The target was a helix-turn-helix transcriptional regulator from Cyanophyceae, possibly a single domain of it.

Target sequence: MLNRLKEFADAKGLTAYALWKSTSLSEPTVYRLYKDPSLIPSGKVLEGLATAFPDTTPNDWLKFDRDAA

Starting minibinder sequence: SFFKDFERVARKENEKFRNLLIDLANGKISARDVRREARKIDRFMKRRFGVDMDNESLLNSYVNDPDVTAKDALDTLAFRLEDIIKEVRAAQ

Folding the sequences together gives this model.
């Protein structure tokens, strides 16, 4: 499982800074995930993304390796 | 020009705050003192350029979130500056 935060931000035309500003999450936490897709978001981060972007789902933020599953 | 002055001053203020975070991480200055300086920088940049630098928010993340290391905070400070400059340039 990988995070897709960079691709998600790119699709919305957001810088990492703008992505973070849309959430109530800790800024360094967002940047760590943005910079390293191998890091797995915590449940708290997932909730923060769902709150900030209510029209989106985990498929927009995560990539699963079944290609996946 | 406004943007040229902004970029020069923003980079200078960012370097100042970077050194404050390093001193905090090394135990040479208190979080209270760094917060006071963060507020001064943020207020100055807002007043002079109308731009939020969010240094106080970053400090609070470092101090209050056990998952945020000093390296994380320093890397974030450097990385966000380029995004802020890009956004200010786009607004010109």

All structures and changes in binding described here were computed, and none was measured.

Predicted binding of the target after the binder mutation F79L improved greatly over the starting design. In the binder's fourth helix, F79 had lain against target A16, Y31, Y34 and K35, whereas L79 kept only Y31. Nearby, binder D83 exchanged a hydrogen bond to the target's A16 backbone for one to Y31, binder D75 formed a salt bridge with target K35, and binder R80 reached target Y17. The smaller side chain may have let its polar neighbors settle more favorably. This mutant became the reference, the design on which further mutations were made and judged.

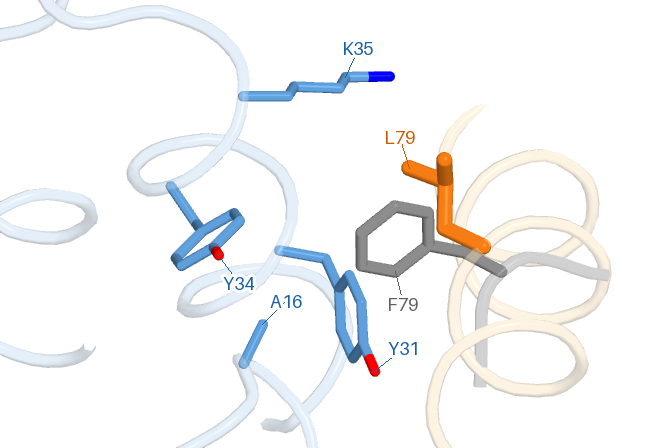
F79L with target A16, Y31, Y34 and K35, showing the old side chain in gray, the new one in orange and target residues in blue. In every panel, a dashed line is a polar contact in that particular model; the description keeps to bonds found in a majority of the models.

Predicted affinity annotation (M53R/L58F): a decline from the reference. Binder loop position 53 only grazed target Y17, as either methionine or arginine. In the third helix, L58 had rested on target P28, while F58 lay against E27 instead. Binder S61 and R80 gained packing on target S26 and E27, respectively. Trading a nonpolar proline contact for a charged neighbor may have suited the ring poorly, but the two mutations were not separated.

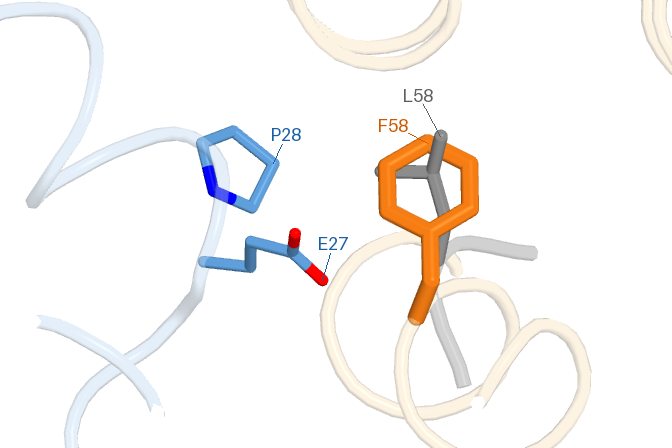
L58F beside target E27 and P28.

After V68P/R80T/K86N/E87L, the binder showed a large loss in predicted affinity relative to the reference. No reliable bound arrangement emerged, so only the old contacts could be read. Binder V68 had touched target P28, R80 had paired with target E27 and lain against Y17 and Y31, and E87 had hydrogen-bonded to target T15, which binder K86 only brushed. Threonine could not replace the salt bridge, nor leucine the hydrogen bond, and either loss could have contributed.

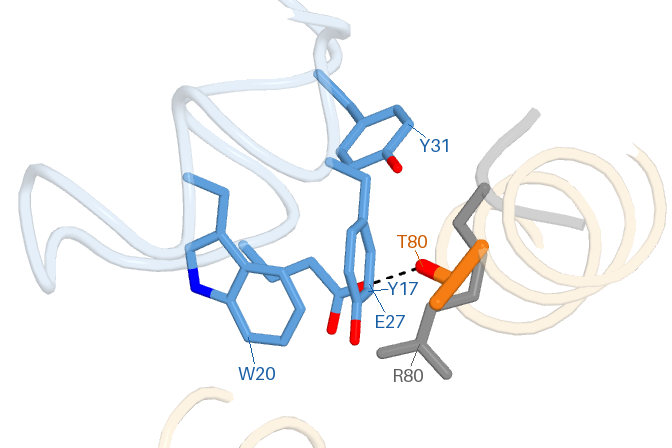
R80T with target Y17, W20, E27 and Y31.

My read on M53F/E87Y from the prediction: probably a large loss in affinity. Neither new aromatic side chain stayed in contact with the target. Binder M53 had offered little to begin with, but E87, in the fourth helix, had both packed against and hydrogen-bonded to target T15. That made position 87 the likelier cause, though this pair alone could not establish it.

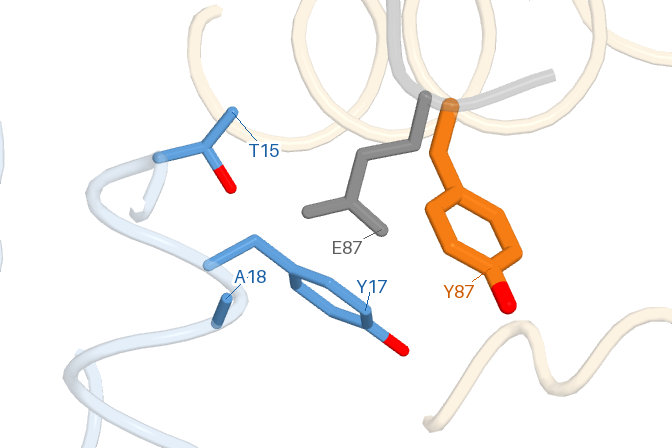
E87Y with target T15, Y17 and A18.

Modelled binding after E87H alone deteriorated sharply. The histidine made no lasting contact with target T15 or any other target residue, and binder R80 came away from target Y17. Position 87 therefore mattered in its own right. Target T15 sits just before a helix begins, and a carboxylate was probably a better partner for its hydroxyl than a ring, even one able to form hydrogen bonds.

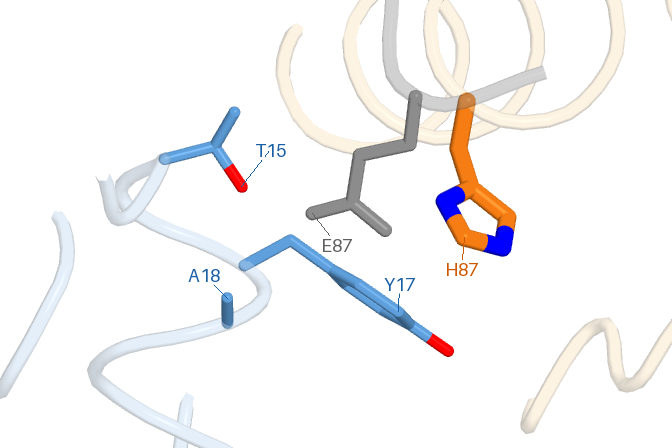
E87H with target T15, Y17 and A18.

Predicted affinity annotation (S61E/R80K): an improvement over the reference. In the binder's third helix, S61 had touched only target P28. The longer E61 kept that contact and also reached S26, packing against it and forming a hydrogen bond. K80 preserved the arginine's salt bridge to target E27 and its contacts with Y17 and Y31, while adding packing on E27. Either mutation could have supplied the gain. Both were carried forward, making the reference F79L/S61E/R80K.

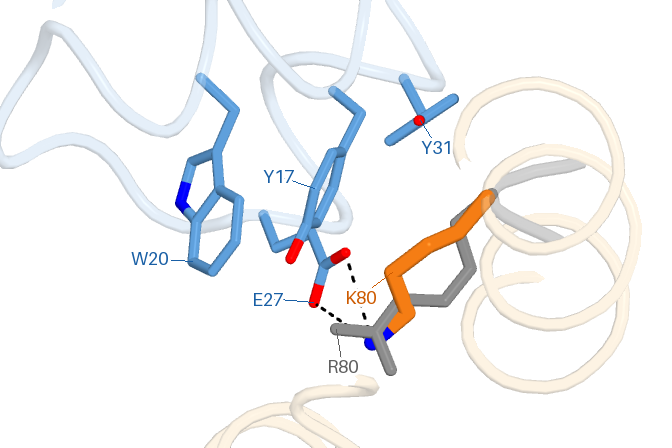
R80K with target Y17, W20, E27 and Y31.

After K80Q, the binder was predicted to lose affinity relative to the reference. K80 had lain against target Y17, E27 and Y31 and formed a salt bridge with E27. The neutral glutamine retained only the Y31 contact. Since arginine and lysine had both made that bridge, the position appeared to favor a long, positive side chain that could run past the tyrosines and meet the acid.

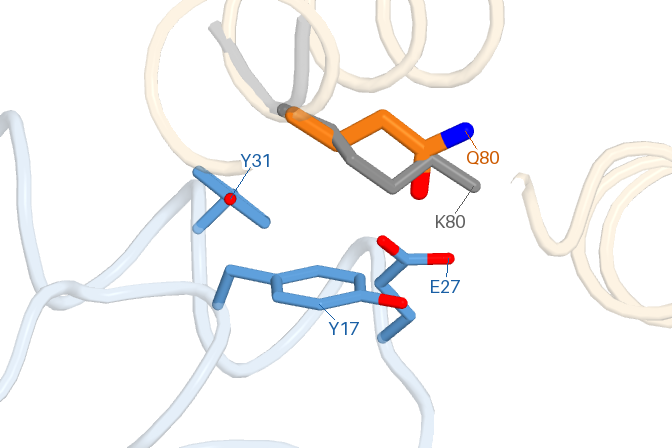
K80Q with target Y17, E27 and Y31.

My read on D52G/L58F/E61K/I84F: probably a steep fall in computed affinity. The binder could not be placed on the target with confidence. In the reference, binder D52 had made a backbone hydrogen bond with target Y17, and I84 had packed on the same tyrosine. Binder L58 and E61 had flanked target P28, with E61 also bonded to S26. A more flexible loop, bulkier rings and a reversed charge were all plausible causes that could not be told apart.

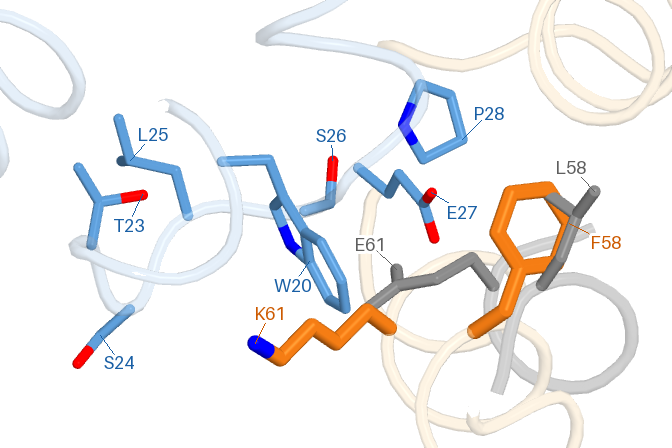
E61K and L58F with the target's W20 and its stretch from T23 to P28.

Predicted binding after E61D/V68R/D83Q/I84V deteriorated greatly. The modelled complex was too uncertain to show new contacts. The mutations shortened binder residues that had reached target S26 and P28 (E61) and Y17 (I84), and put a large charged group where V68 had met target P28. They also removed the carboxylate of binder D83, which had hydrogen-bonded to target Y31 and the backbone of Y17. Both the packing and the polar pairing may have suffered.

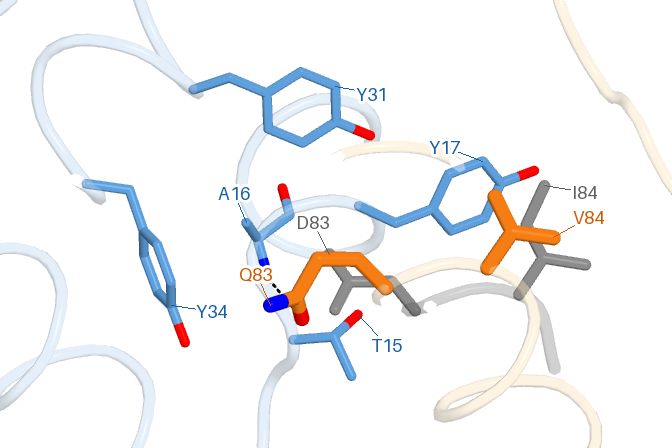
D83Q and I84V with target T15, A16, Y17, Y31 and Y34.

Predicted affinity annotation (E87W): a large decline from the reference. Tryptophan kept neither the hydrogen bond nor the packing that binder E87 had made with target T15, and binder K80 lost touch with target Y31. Like histidine and tyrosine before it, the ring found no stable partner on the target. Extra surface area seemed to be no substitute for an acidic group here.

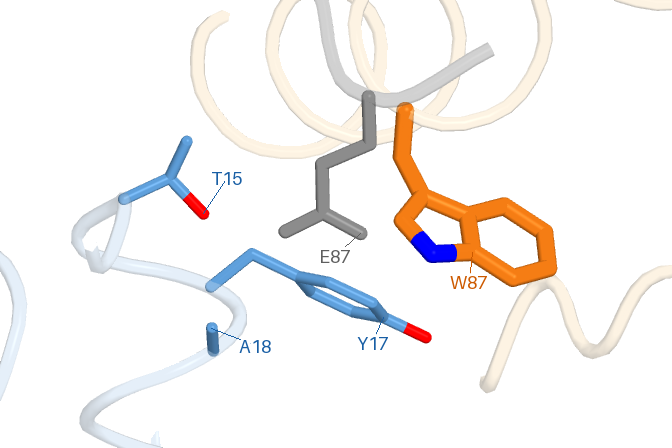
E87W with target T15, Y17 and A18.

After D83F, the binder showed far lower predicted affinity than the reference. Binder D83, in the fourth helix, had nestled against target T15, Y17 and Y31 while hydrogen-bonding to the Y17 backbone and to Y31. Phenylalanine packed on A16, Y17 and Y31 but could make neither bond. Binder E61 also shifted from target P28 to E27, gaining a backbone hydrogen bond but approaching a like charge, and binder K80 left target Y31. The ring probably covered polar groups without satisfying them.

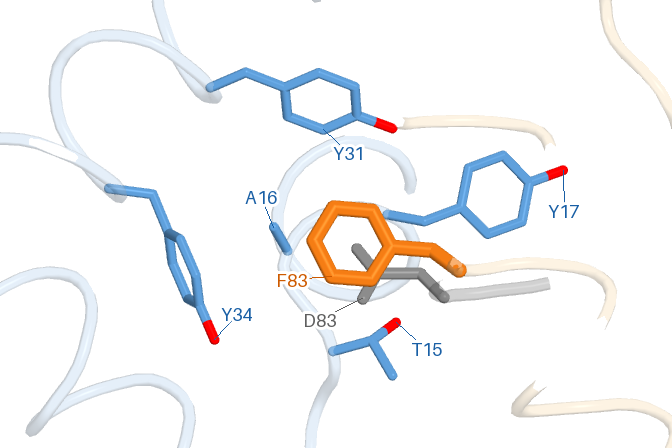
D83F with target T15, A16, Y17, Y31 and Y34.

My read on S57Q/V68W: probably much weaker binding, going by the prediction. No trustworthy complex was obtained. Binder S57, in the third helix, had only skimmed target W20, while V68, in the loop before the fourth helix, had sat against target P28. Both replacements were larger, and tryptophan in particular might have crowded the proline, but there was no dependable structure in which to check this.

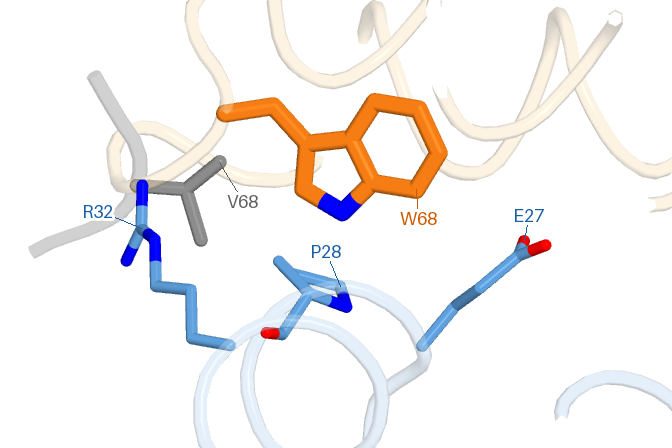
V68W with target E27, P28 and R32.

Computed binding after D67N remained comparable to the reference. This binder loop residue made only marginal contact with target R32, as either aspartate or asparagine. Its negative charge apparently contributed little from that distance, whereas binder D72 was close enough to form a salt bridge with the same arginine. The mutation was not carried forward.

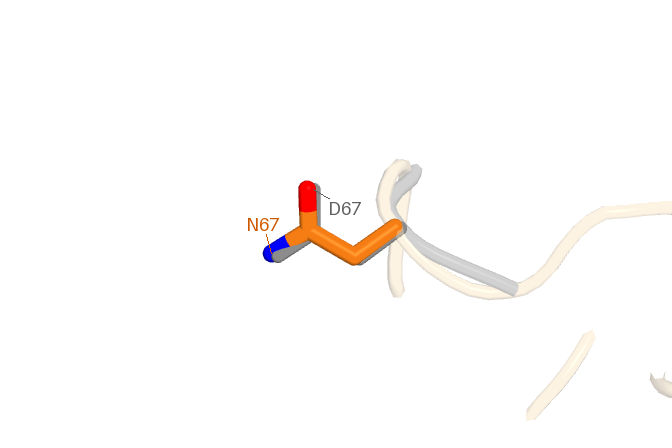
D67N, with no target residue near enough to be drawn.

Predicted affinity annotation (D54I/D83I): a steep decline from the reference. The prediction gave no dependable placement of the binder. In a binder loop, D54 had hydrogen-bonded to target Y17, packed on W20 and formed a salt bridge with K21. Binder D83 had bonded to the target's Y17 backbone and Y31. Isoleucine side chains could supply none of these polar links. The result agreed with D83F, so it did not reveal how much D54 mattered by itself.

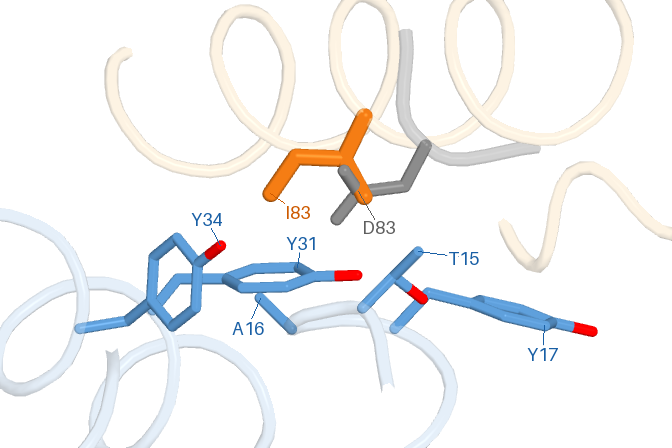
D83I with target T15, A16, Y17, Y31 and Y34.

After L58F/E61D/L79I/K80D, the binder showed a large loss in modelled affinity relative to the reference. Its position on the target was left unresolved. Binder L58 and E61 had contacted target P28, and L79 had rested on target Y31. K80D put an acid where lysine had paired with target E27, so repulsion was a reasonable suspect given the K80Q result. The other mutations could also have contributed, and L58F had so far appeared only in mutants predicted to bind less well.

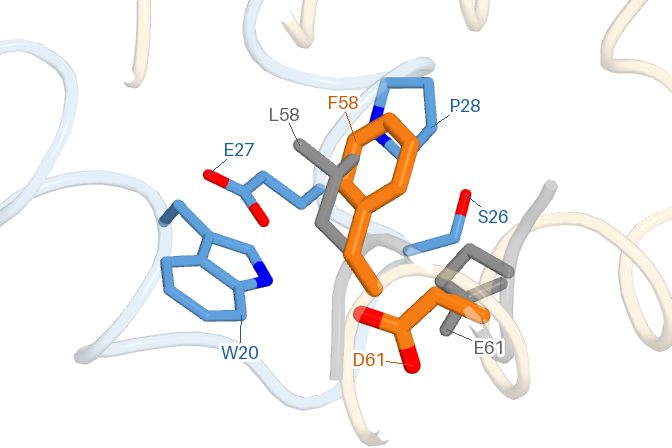
E61D and L58F with target W20, S26, E27 and P28.

My read on D83S: probably a large drop in predicted affinity. Serine still touched target Y17, but lost the aspartate's hydrogen bonds and its packing on T15 and Y31. Binder L79 gained contacts with target A16 and K35, which did not make up the difference. With a small polar residue and a large nonpolar one both faring badly, the likely requirement at position 83 was the reach and charge of the aspartate's carboxylate.

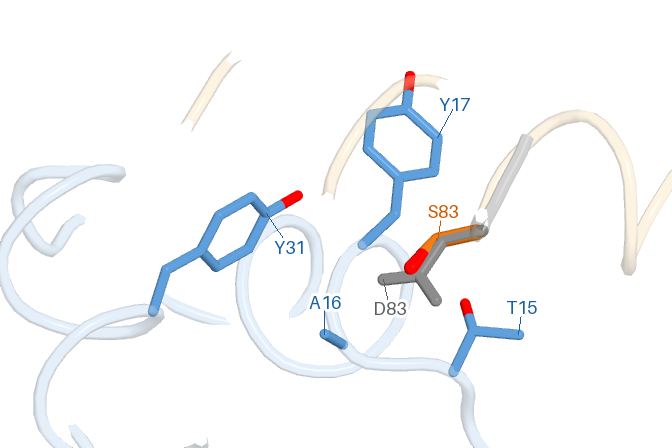
D83S with target T15, A16, Y17 and Y31.

Predicted binding after K4S/S57V/D72E/L79D remained comparable to the reference. Binder position 4, in the first helix, stayed off the interface. V57 packed on target W20, and E72 kept the salt bridge to target R32 while reaching P28. D79 still touched target Y31 and paired with K35, while binder D75 lost its own bridge to that lysine. Binder T76 left target P28, and binder E61 moved against target E27, forming a backbone hydrogen bond near a like charge. Gains and losses may have cancelled, and position 79 evidently could accept an acid in this setting. The reference was unchanged.

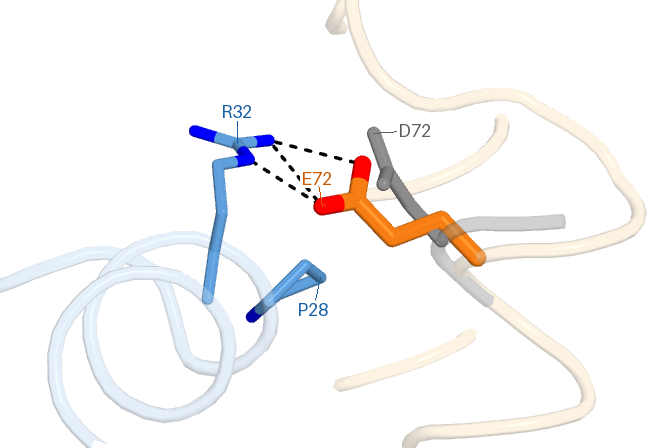
D72E with target P28 and R32.

Predicted affinity annotation (S57G/D75P): a large decline from the reference. No credible binding geometry was found. Binder S57 had been only loosely near target W20, but D75 had formed a salt bridge with target K35. Glycine tends to loosen a helix and proline to break one, and D75P fell in the helix that carried most of the interface. Damage to the binder's fold may thus have mattered more than the missing bridge.

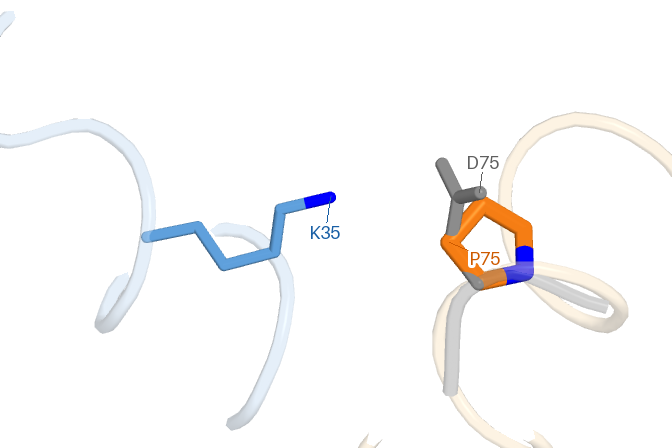
D75P beside target K35.

After F3L/D72E/T76I/E87D, the binder showed a gain in predicted affinity over the reference. Binder position 3 had no stable target contact before or after. E72 kept the salt bridge to target R32 and added packing against it. I76 met target E27, P28 and Y31 as threonine had, but with a wholly nonpolar side chain that plausibly suited the proline and tyrosine rings. D87 preserved the hydrogen bond and packing with target T15, consistent with a need for an acid there.

Elsewhere, binder D52 gained a salt bridge to target K21, and binder L79 and K86 packed on target K35 and T15, respectively. Binder K71 moved away from the like charge of target K35, while binder L58 and E61 gave up packing on target P28 and S26, respectively. No single mutation could be credited, and all four were kept.

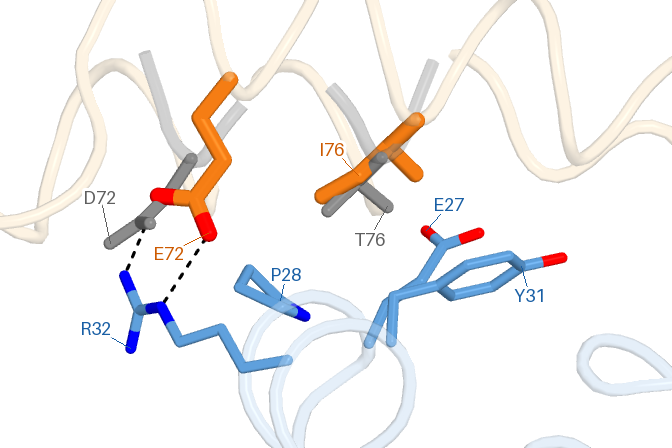
T76I and D72E with target E27, P28, Y31 and R32.

That mutant was the best design overall, differing from the start by F3L/S61E/D72E/T76I/F79L/R80K/E87D. Its interface was modelled with confidence, and its predicted binding was far better than that of the starting design.

Final sequence: SFLKDFERVARKENEKFRNLLIDLANGKISARDVRREARKIDRFMKRRFGVDMDNESLLNEYVNDPDVTAKEALDILALKLEDIIKDVRAAQ

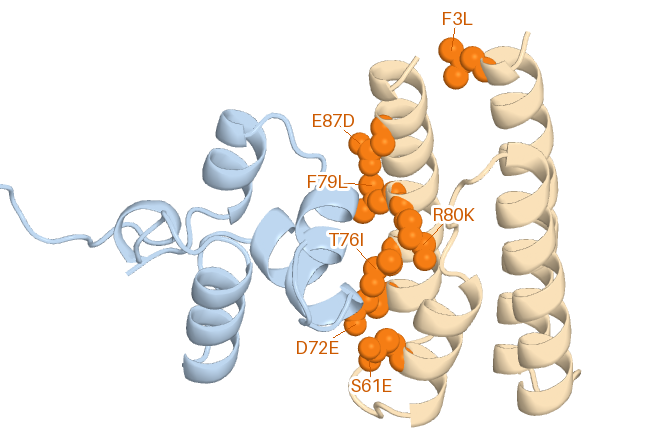
The final complex, with the target in pale blue, the binder in pale orange and side chains that differ from the start as orange spheres.

The predictions favored a binder whose fourth helix brought well-placed charges to the target. Single mutations supported three most clearly: aspartate at binder position 83 for target Y31 and the Y17 backbone, an acid at 87 for target T15, and a long positive side chain at 80 for target E27. Leucine was strongly preferred to phenylalanine at 79, beside target Y31 and K35.

The remaining preferences rested on combined mutations and modelled contacts. The best design had acids at binder positions 52 and 54 facing target K21, and another at 72 facing target R32. Binder E61, V68 and I76 surrounded target P28, and binder I84 lay against target Y17, with medium-sized aliphatic residues serving at 68, 76 and 84.

The predictions argued against rings at 87, phenylalanine or serine at 83, and giving up the positive charge at 80. With less certainty, they also disfavored phenylalanine at 58, replacing V68 with proline or a bulky residue, and putting glycine or proline into the contacting helices.